Mutating a nanobody against a thioredoxin domain-containing protein

The target, a thioredoxin domain-containing protein from Chitinophagia: MDSALNNLKTRFPGNSFLAEMEKGSQQQPEQPASGDSWVGKMVPELSMPDVNGKQVSISSFRGKFVLIDFWASWCGPCRMENPNVVKAFNEFKGKNFTILGVSLDKDRDSWKKAIAQDHLTWSHMSDLKYWNSQAVETFGFQGIPFNVLVDPSGKVIAQELRGEDLDNKLKQVLN

The starting nanobody, numbered sequentially rather than by an antibody scheme: QVQLVESGGGLVQPGRSLRLSCAASGYSGIILAMAWYRQAPGKQRELVASIAIGGGIKYADSVKGRFTISRDNGKNTVYLQMNSLKPEDTAVYYCNVKRSKYWGQGTQVTVSS

A model of the two together, with the target as the first chain:
């Protein structure tokens, strides 16, 4: 069952009034209209536990380029892309670049196992809420894999980078 | 952007069944939630049923017990099994991705003797 709040919002992003009531006094950067791009906008904040329960925040990555990669262990296309993400990480991690994995897993053990199996040796966080994750509401994406590339100031400079496009964009901005 | 193609509509007699299909294309990932809506002439578009990855399902009261939404695991295809059809079910049926503002042409269902 969708919550009554979800139904009123058509799953949240269609009614900013309700979203702001829920957030109280905290402000996030303006979310793009549904289907529009994050490119050129300030990345919104998310804070979630890592695999060990320690909180990680997007804002802790200011000063670096960060690829924020939304994925899940149960997402076949995500798992198929992960080798390309690993290649990019290993190639560019010495160039003021890192990756933050944000998982839409519900089961912590499946999440940890996939990180190990796919060699995703960067920072990861999840609220373990599957399709109800705060990440889905905050970023407004309709499916995964999804990503944003964020510059050191917190501005989104690219999104939805996959395969060769990921490598090419990182070469462009980091070389 | 996801593109949606509905199929399976037609003209049927009251009490009969139809099965609608919706295939998503233009996205190689997994879509988190999909839904069926319908719009009868002169009426507003209304939610009929929704399904999320991982199984969250919701139905409009007018179709509970008669319609079943399902989703093909690992694919972005959603189905609507419509049993015990009534003339009041006559409408154009659309599928949609949650948070999408774009609509396809839909598929016509006409229930008439």
């Amino acid at each position: 069952m969708d919550s009554a709040l979800n139904n009123l919002k058509t799953r949240f992003p269609g009614n900013s009034f309700l979203a702001e009531m829920e957030k109280g006094s905290q402000q996030q950067p303006e979310q793009p209209a549904s289907g529009d791009s994050w490119v050129g906008k300030m990345v919104p904040e998310l804070s979630m536990p890592d695999v060990n329960g320690k909180q990680v925040s997007i804002s802790s990555f200011r000063g670096k380029f960060v690829l924020i990669d939304f994925w899940a262990s149960w997402c076949g296309p995500c798992r198929m892309e992960n080798p390309n993400v690993v290649k990019a990480f290993n190639e560019f991690k010495g160039k003021n670049f890192t990756i933050l994995g944000v998982s839409l897993d519900k089961d912590r053990d499946s999440w940890k196992k996939a990180i190990a199996q796919d060699h995703l040796t960067w920072s990861h966080m999840s609220d373990l809420k599957y399709w109800n994750s705060q990440a889905v509401e905050t970023f407004g994406f309709q499916g995964i894999p999804f990503n944003v590339l964020v510059d050191p100031s917190g501005k989104v400079i690219a999104q939805e980078l996959r395969g060769e496009d990921l490598d090419n964009k990182l070469k462009q901005v980091l070389n | 952007q996801v593109q949606l193609v509905e199929s399976g509509g037609g003209l049927v007699q009251p009490g009969r069944s139809l099965r609608l299909s919706c295939a998503a294309s233009g996205y190689s990932g997994i879509i988190l939630a999909m839904a069926w809506y319908r719009q009868a002439p002169g009426k507003q578009r209304e939610l009929v049923a929704s399904i999320a990855i991982g199984g969250g399902i919701k139905y409009a009261d007018s179709v509970k017990g008669r319609f079943t939404i399902s989703r093909d695991n690992g694919k972005n295809t959603v189905y609507l099994q419509m049993n015990s059809l009534k003339p009041e079910d006559t409408a154009v049926y659309y599928c949609n991705v949650k948070r999408s503002k774009y609509w396809g042409q839909g598929t016509q269902v006409t229930v008439s003797s």

The site lay around the target's W74–P77 and G140–P145 segments. The binder's CDR1 ran along it, with I30 and L32 pairing their backbones with target I144 and Q142. CDR2 rested on the target's W74 and W131, and CDR3 on its G140 and Q142. All structures and binding effects here were computed, not measured.

The first design, S28E/V97K, ranked far below the starting baseline. Binder S28 had hydrogen-bonded to target R162, and V97 had leaned on target Q142. Glutamate might seem a natural partner for arginine, but the model found no reliable pose, leaving the cause unclear.

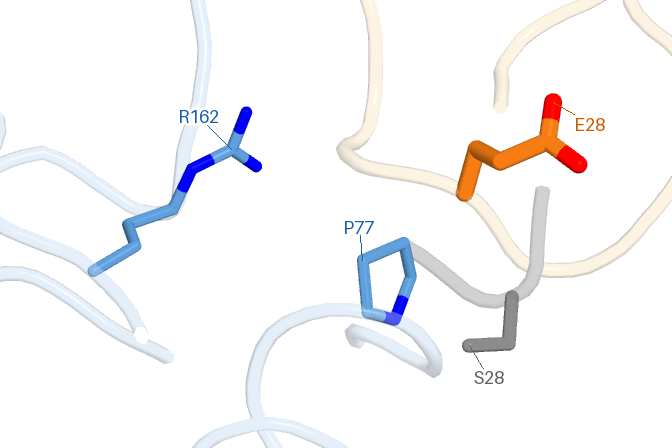
S28E beside target P77 and R162, with the old side chain gray, the new one orange and target residues blue. The close-ups each come from a single predicted structure, whose polar contacts are dashed; the text counts only contacts that most of the models share.

I53V/K98P was a better predicted binder and became the baseline. Where isoleucine had met target W74, valine met both W74 and W131. Proline, like the lysine before it, only grazed target Q142, but the pose shifted and binder S100 settled against that residue. A closer fit to the tryptophans or a stiffer CDR3 may have helped.

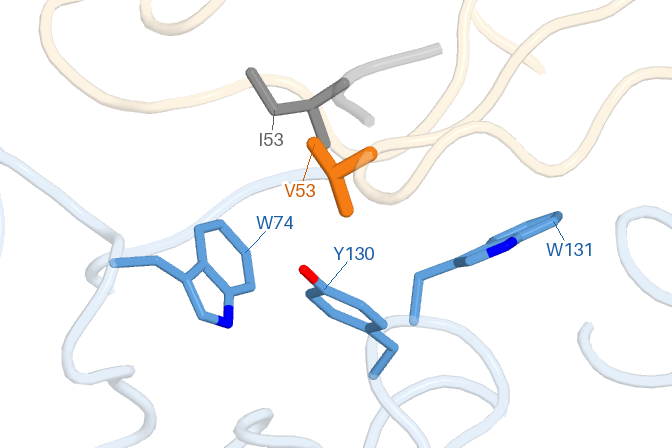
I53V with target W74, Y130 and W131.

S50W/Y59K ranked about level and was not kept. Neither position had held a lasting contact. The new tryptophan lay against the target's F12, F17, M21 and W131, while the lysine brushed its A4. The pose moved, and the added hydrophobic contact brought no net gain.

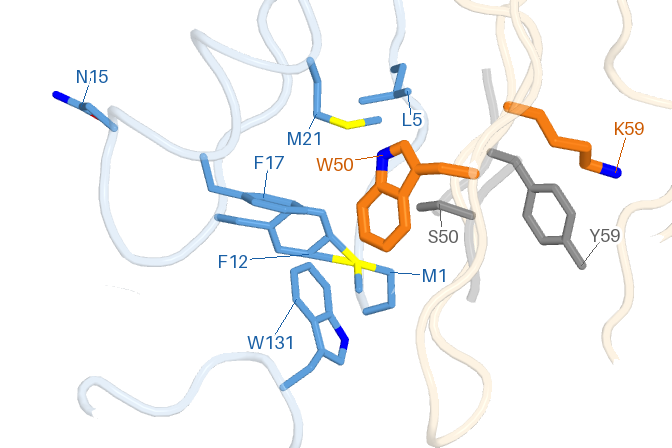
S50W/Y59K with target residues including F12, F17, M21 and W131.

L32W/A52P was predicted to be severely damaging, and no convincing complex formed. Binder L32 had nestled among target L104, V136 and F141–G143, and A52 against F17 and W131. Tryptophan may have overfilled the pocket, or proline distorted CDR2.

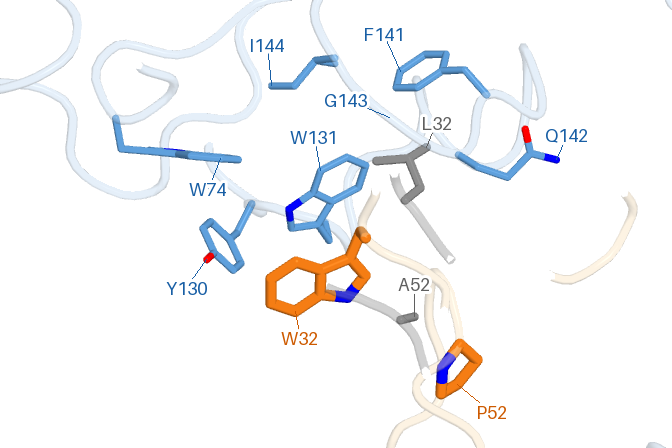
L32W/A52P with target W74, Y130, W131 and F141–I144.

Y27M/L32I also ranked far lower. Methionine, lacking a hydroxyl, lost the tyrosine's hydrogen bonds to the backbone of target G143 and I144 and found no replacement. Isoleucine kept the backbone pairing with target Q142 but traded L104 for W131, perhaps because its earlier branching shortened its reach. Either loss could have mattered.

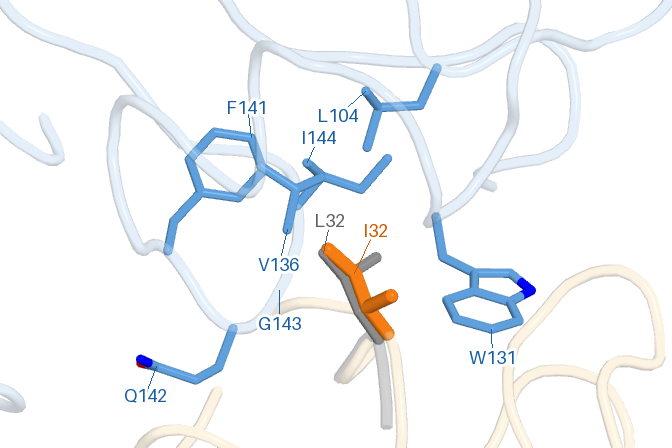
L32I with target L104, W131, V136 and F141–I144.

I31L/R99S was predicted to be tolerated, leaving the baseline unchanged. Leucine skimmed target Q142 and G143 as isoleucine had. Serine gave up the arginine's bond to the target's V136 backbone but kept the main-chain bonds to its S34 and Q142, suggesting that the arginine side chain was dispensable here.

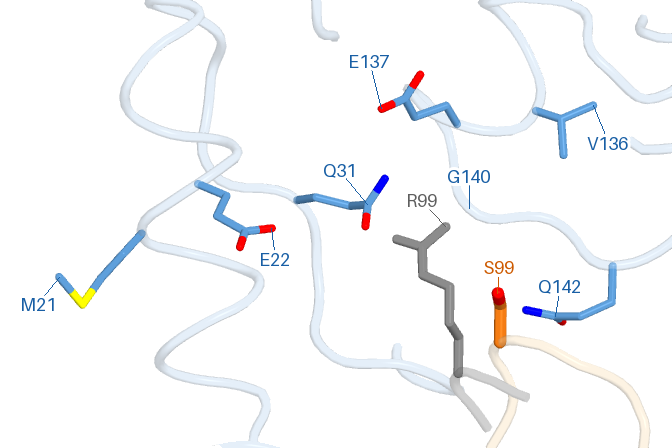
R99S with target residues including V136, E137, G140 and Q142.

With G56E/R99G the ranking again hardly moved, and the baseline stood. Glutamate brought a previously unengaged position onto target W131, while glycine retained just the main-chain bond to target Q142. A gain and a loss may have cancelled, or both may have been minor.

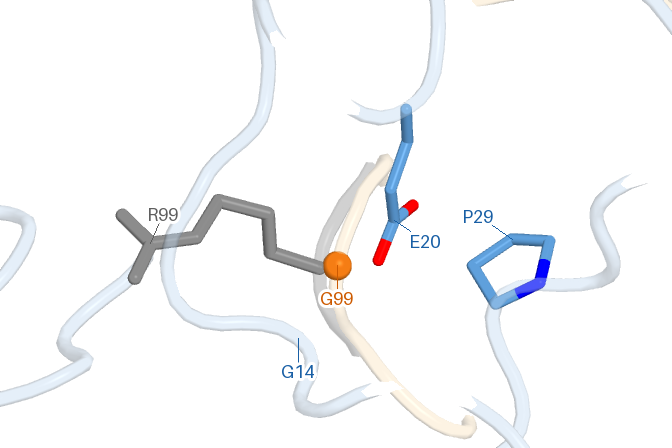
R99G with target G14, E20 and P29, the old binder laid onto the new pose.

V53I/R99V was expected to be a weaker binder. The restored isoleucine touched the same target tryptophans as valine. V99, however, lost the hydrogen bonds of R99, and binder S100 left target Q142. A β-branched residue may have disturbed a backbone arrangement that serine and glycine had at least partly preserved, though position 53 could have contributed.

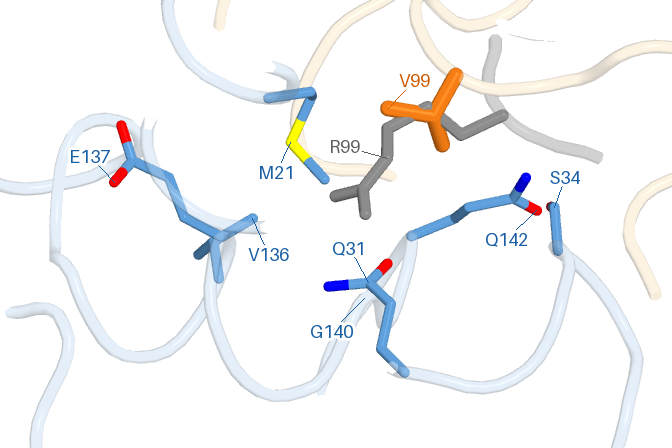
R99V with target residues including S34, V136, E137 and Q142.

G54S/P98D ranked lower, although serine pressed more closely on target Y130 and binder R99 gained a salt bridge to target E137. Aspartate only grazed target Q142, and binder S100 lost its contact there. An acid may have been unwelcome at 98, but the contacts did not settle this.

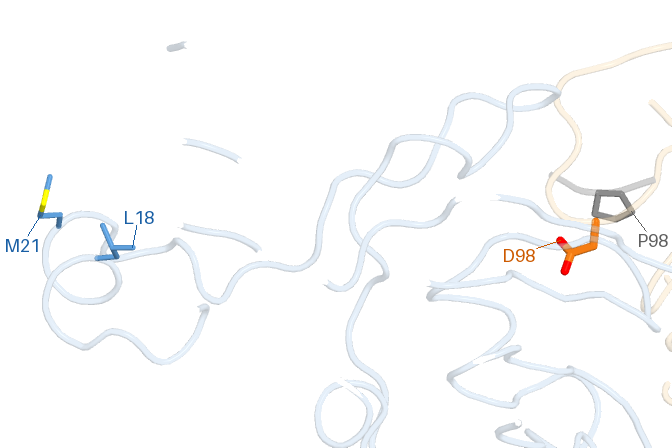
P98D with target L18 and M21.

L32W/P98H was much less likely to bind, by the model, which could not place it reliably. Proline had contributed little contact, whereas leucine had filled the pocket by target F141. With both L32W designs losing their pose, crowding there was the likeliest explanation, though the mutation was never tested alone.

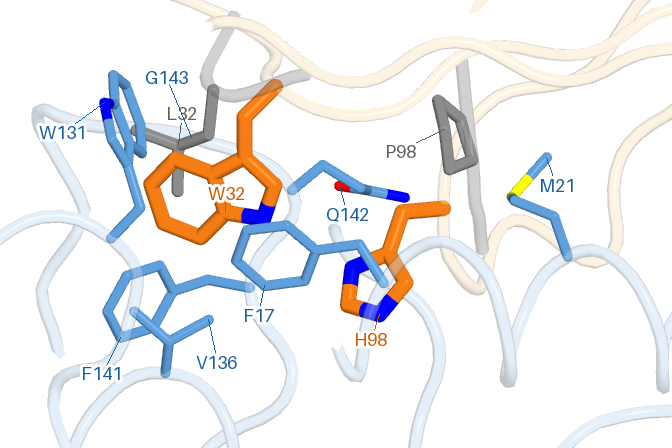
L32W/P98H with target residues including F17, M21, V136 and F141–G143.

S28V/P98V made no real difference to the ranking and was dropped. V28 replaced a hydrogen bond to target R162 with nonpolar contact, and V98 stayed as loosely engaged as proline. Neither the serine hydroxyl nor the proline ring seemed essential.

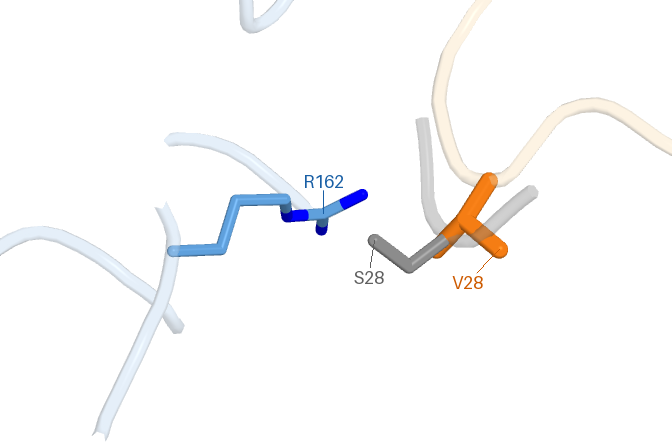
S28V with target R162.

S28Y/P98R was expected to be a stronger binder and became the baseline. Tyrosine spread over the target's P77, P145 and R162 and hydrogen-bonded to the P77 backbone. Arginine lay along target F17 and M21, bonded to the F17 backbone and formed salt bridges with E20 and E137, acids that might explain the poorer showing of P98D. As the pose shifted, binder A35 met target M21, while binder Y27 lost its bond to target I144. Both mutations added plausible contacts, so neither could take sole credit.

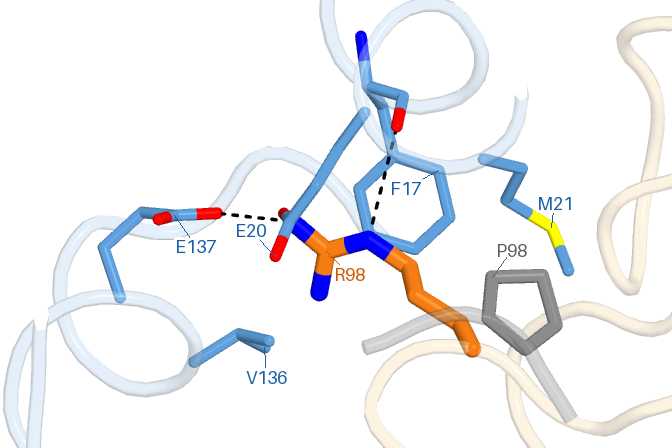
P98R with target F17, E20, M21, V136 and E137, the old binder laid onto the new pose.

Y28R/R99N ranked about the same as this baseline and was not adopted. R28 gave up the tyrosine's packing and made only a main-chain bond to target R162. N99 lost the salt bridges that R99 now made with target E20 and E137, but bonded to S34, V136, F141 and Q142. Those bonds, and binder Y27 returning to target I144 and P145, may have compensated.

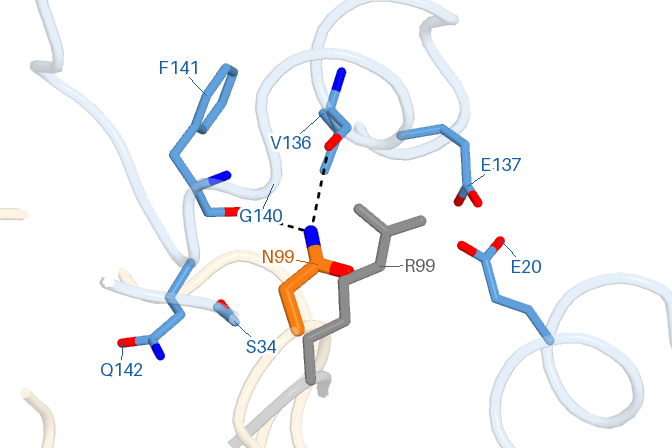
R99N with target E20, S34, V136, E137 and G140–Q142.

G55I/R99G was a far poorer predicted binder. Isoleucine pressed on target W131, but G99 lost the salt bridges and the bonds to target V136 and Q142, holding only S34. Binder R98 also let go of target E137 and the F17 backbone. Since R99G had been tolerated earlier, either CDR2 needed glycine's flexibility at 55 or the newer pose depended more on position 99.

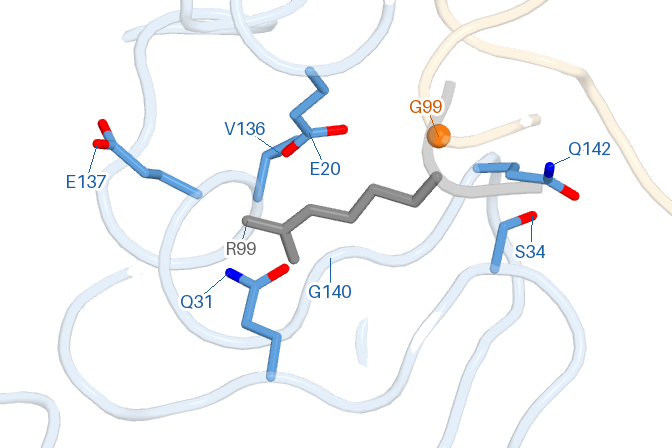
R99G with target residues including E20, S34, E137 and Q142.

I31L/G56D was predicted to be advantageous and became the baseline. Leucine now sat firmly on target Q142, and aspartate on W131, which glycine had only brushed. Binder K101 gained a salt bridge to target D36, while binder Y27 left target G143. I31L and an acid at 56 had each appeared in neutral designs, so the benefit may have depended on the pairing or the newer baseline.

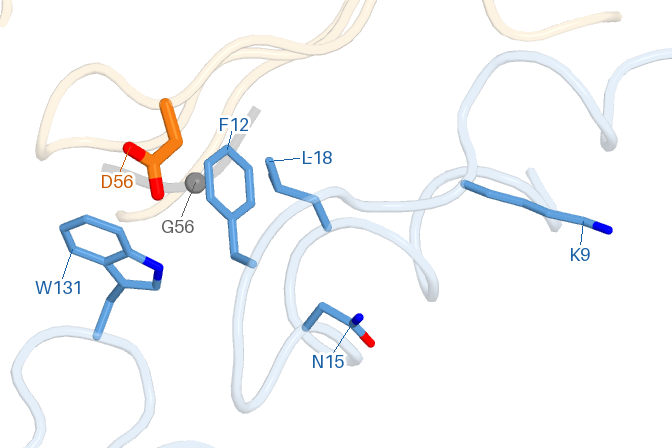
G56D with target K9, F12, N15, L18 and W131.

That design was the best overall. It carried S28Y/I31L/I53V/G56D/K98R, had a confidently modelled interface and ranked far above the start.

Its sequence: QVQLVESGGGLVQPGRSLRLSCAASGYYGILLAMAWYRQAPGKQRELVASIAVGGDIKYADSVKGRFTISRDNGKNTVYLQMNSLKPEDTAVYYCNVRRSKYWGQGTQVTVSS

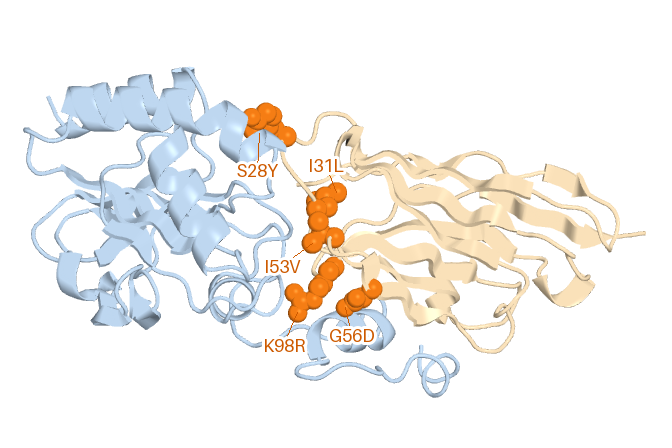
The final complex, target pale blue and binder pale orange, with side chains that differ from the start as orange spheres.

For this target, the predictions favored a CDR1 whose backbone paired with target Q142 and I144, with I30 covering the target's W74–P77 and leucine at 32 filling the pocket by L104, V136 and F141. Tyrosine at 28 suited the target's P77, P145 and R162, though it was replaceable, and leucine at 31 suited its Q142. In CDR2, the compact A52, V53 and D56 fitted against target W131. In CDR3, arginines at 98 and 99 matched the acidic patch of target E20 and E137, with R98 also covering F17 and M21. Position 99 seemed to matter most for its main-chain bond to target Q142.

The predictions argued most consistently against tryptophan at binder position 32. Isoleucine at 32 or 55, methionine at 27, proline at 52, aspartate at 98, valine at 99 and the S28E/V97K pair also warranted caution, though each verdict came from a double mutation.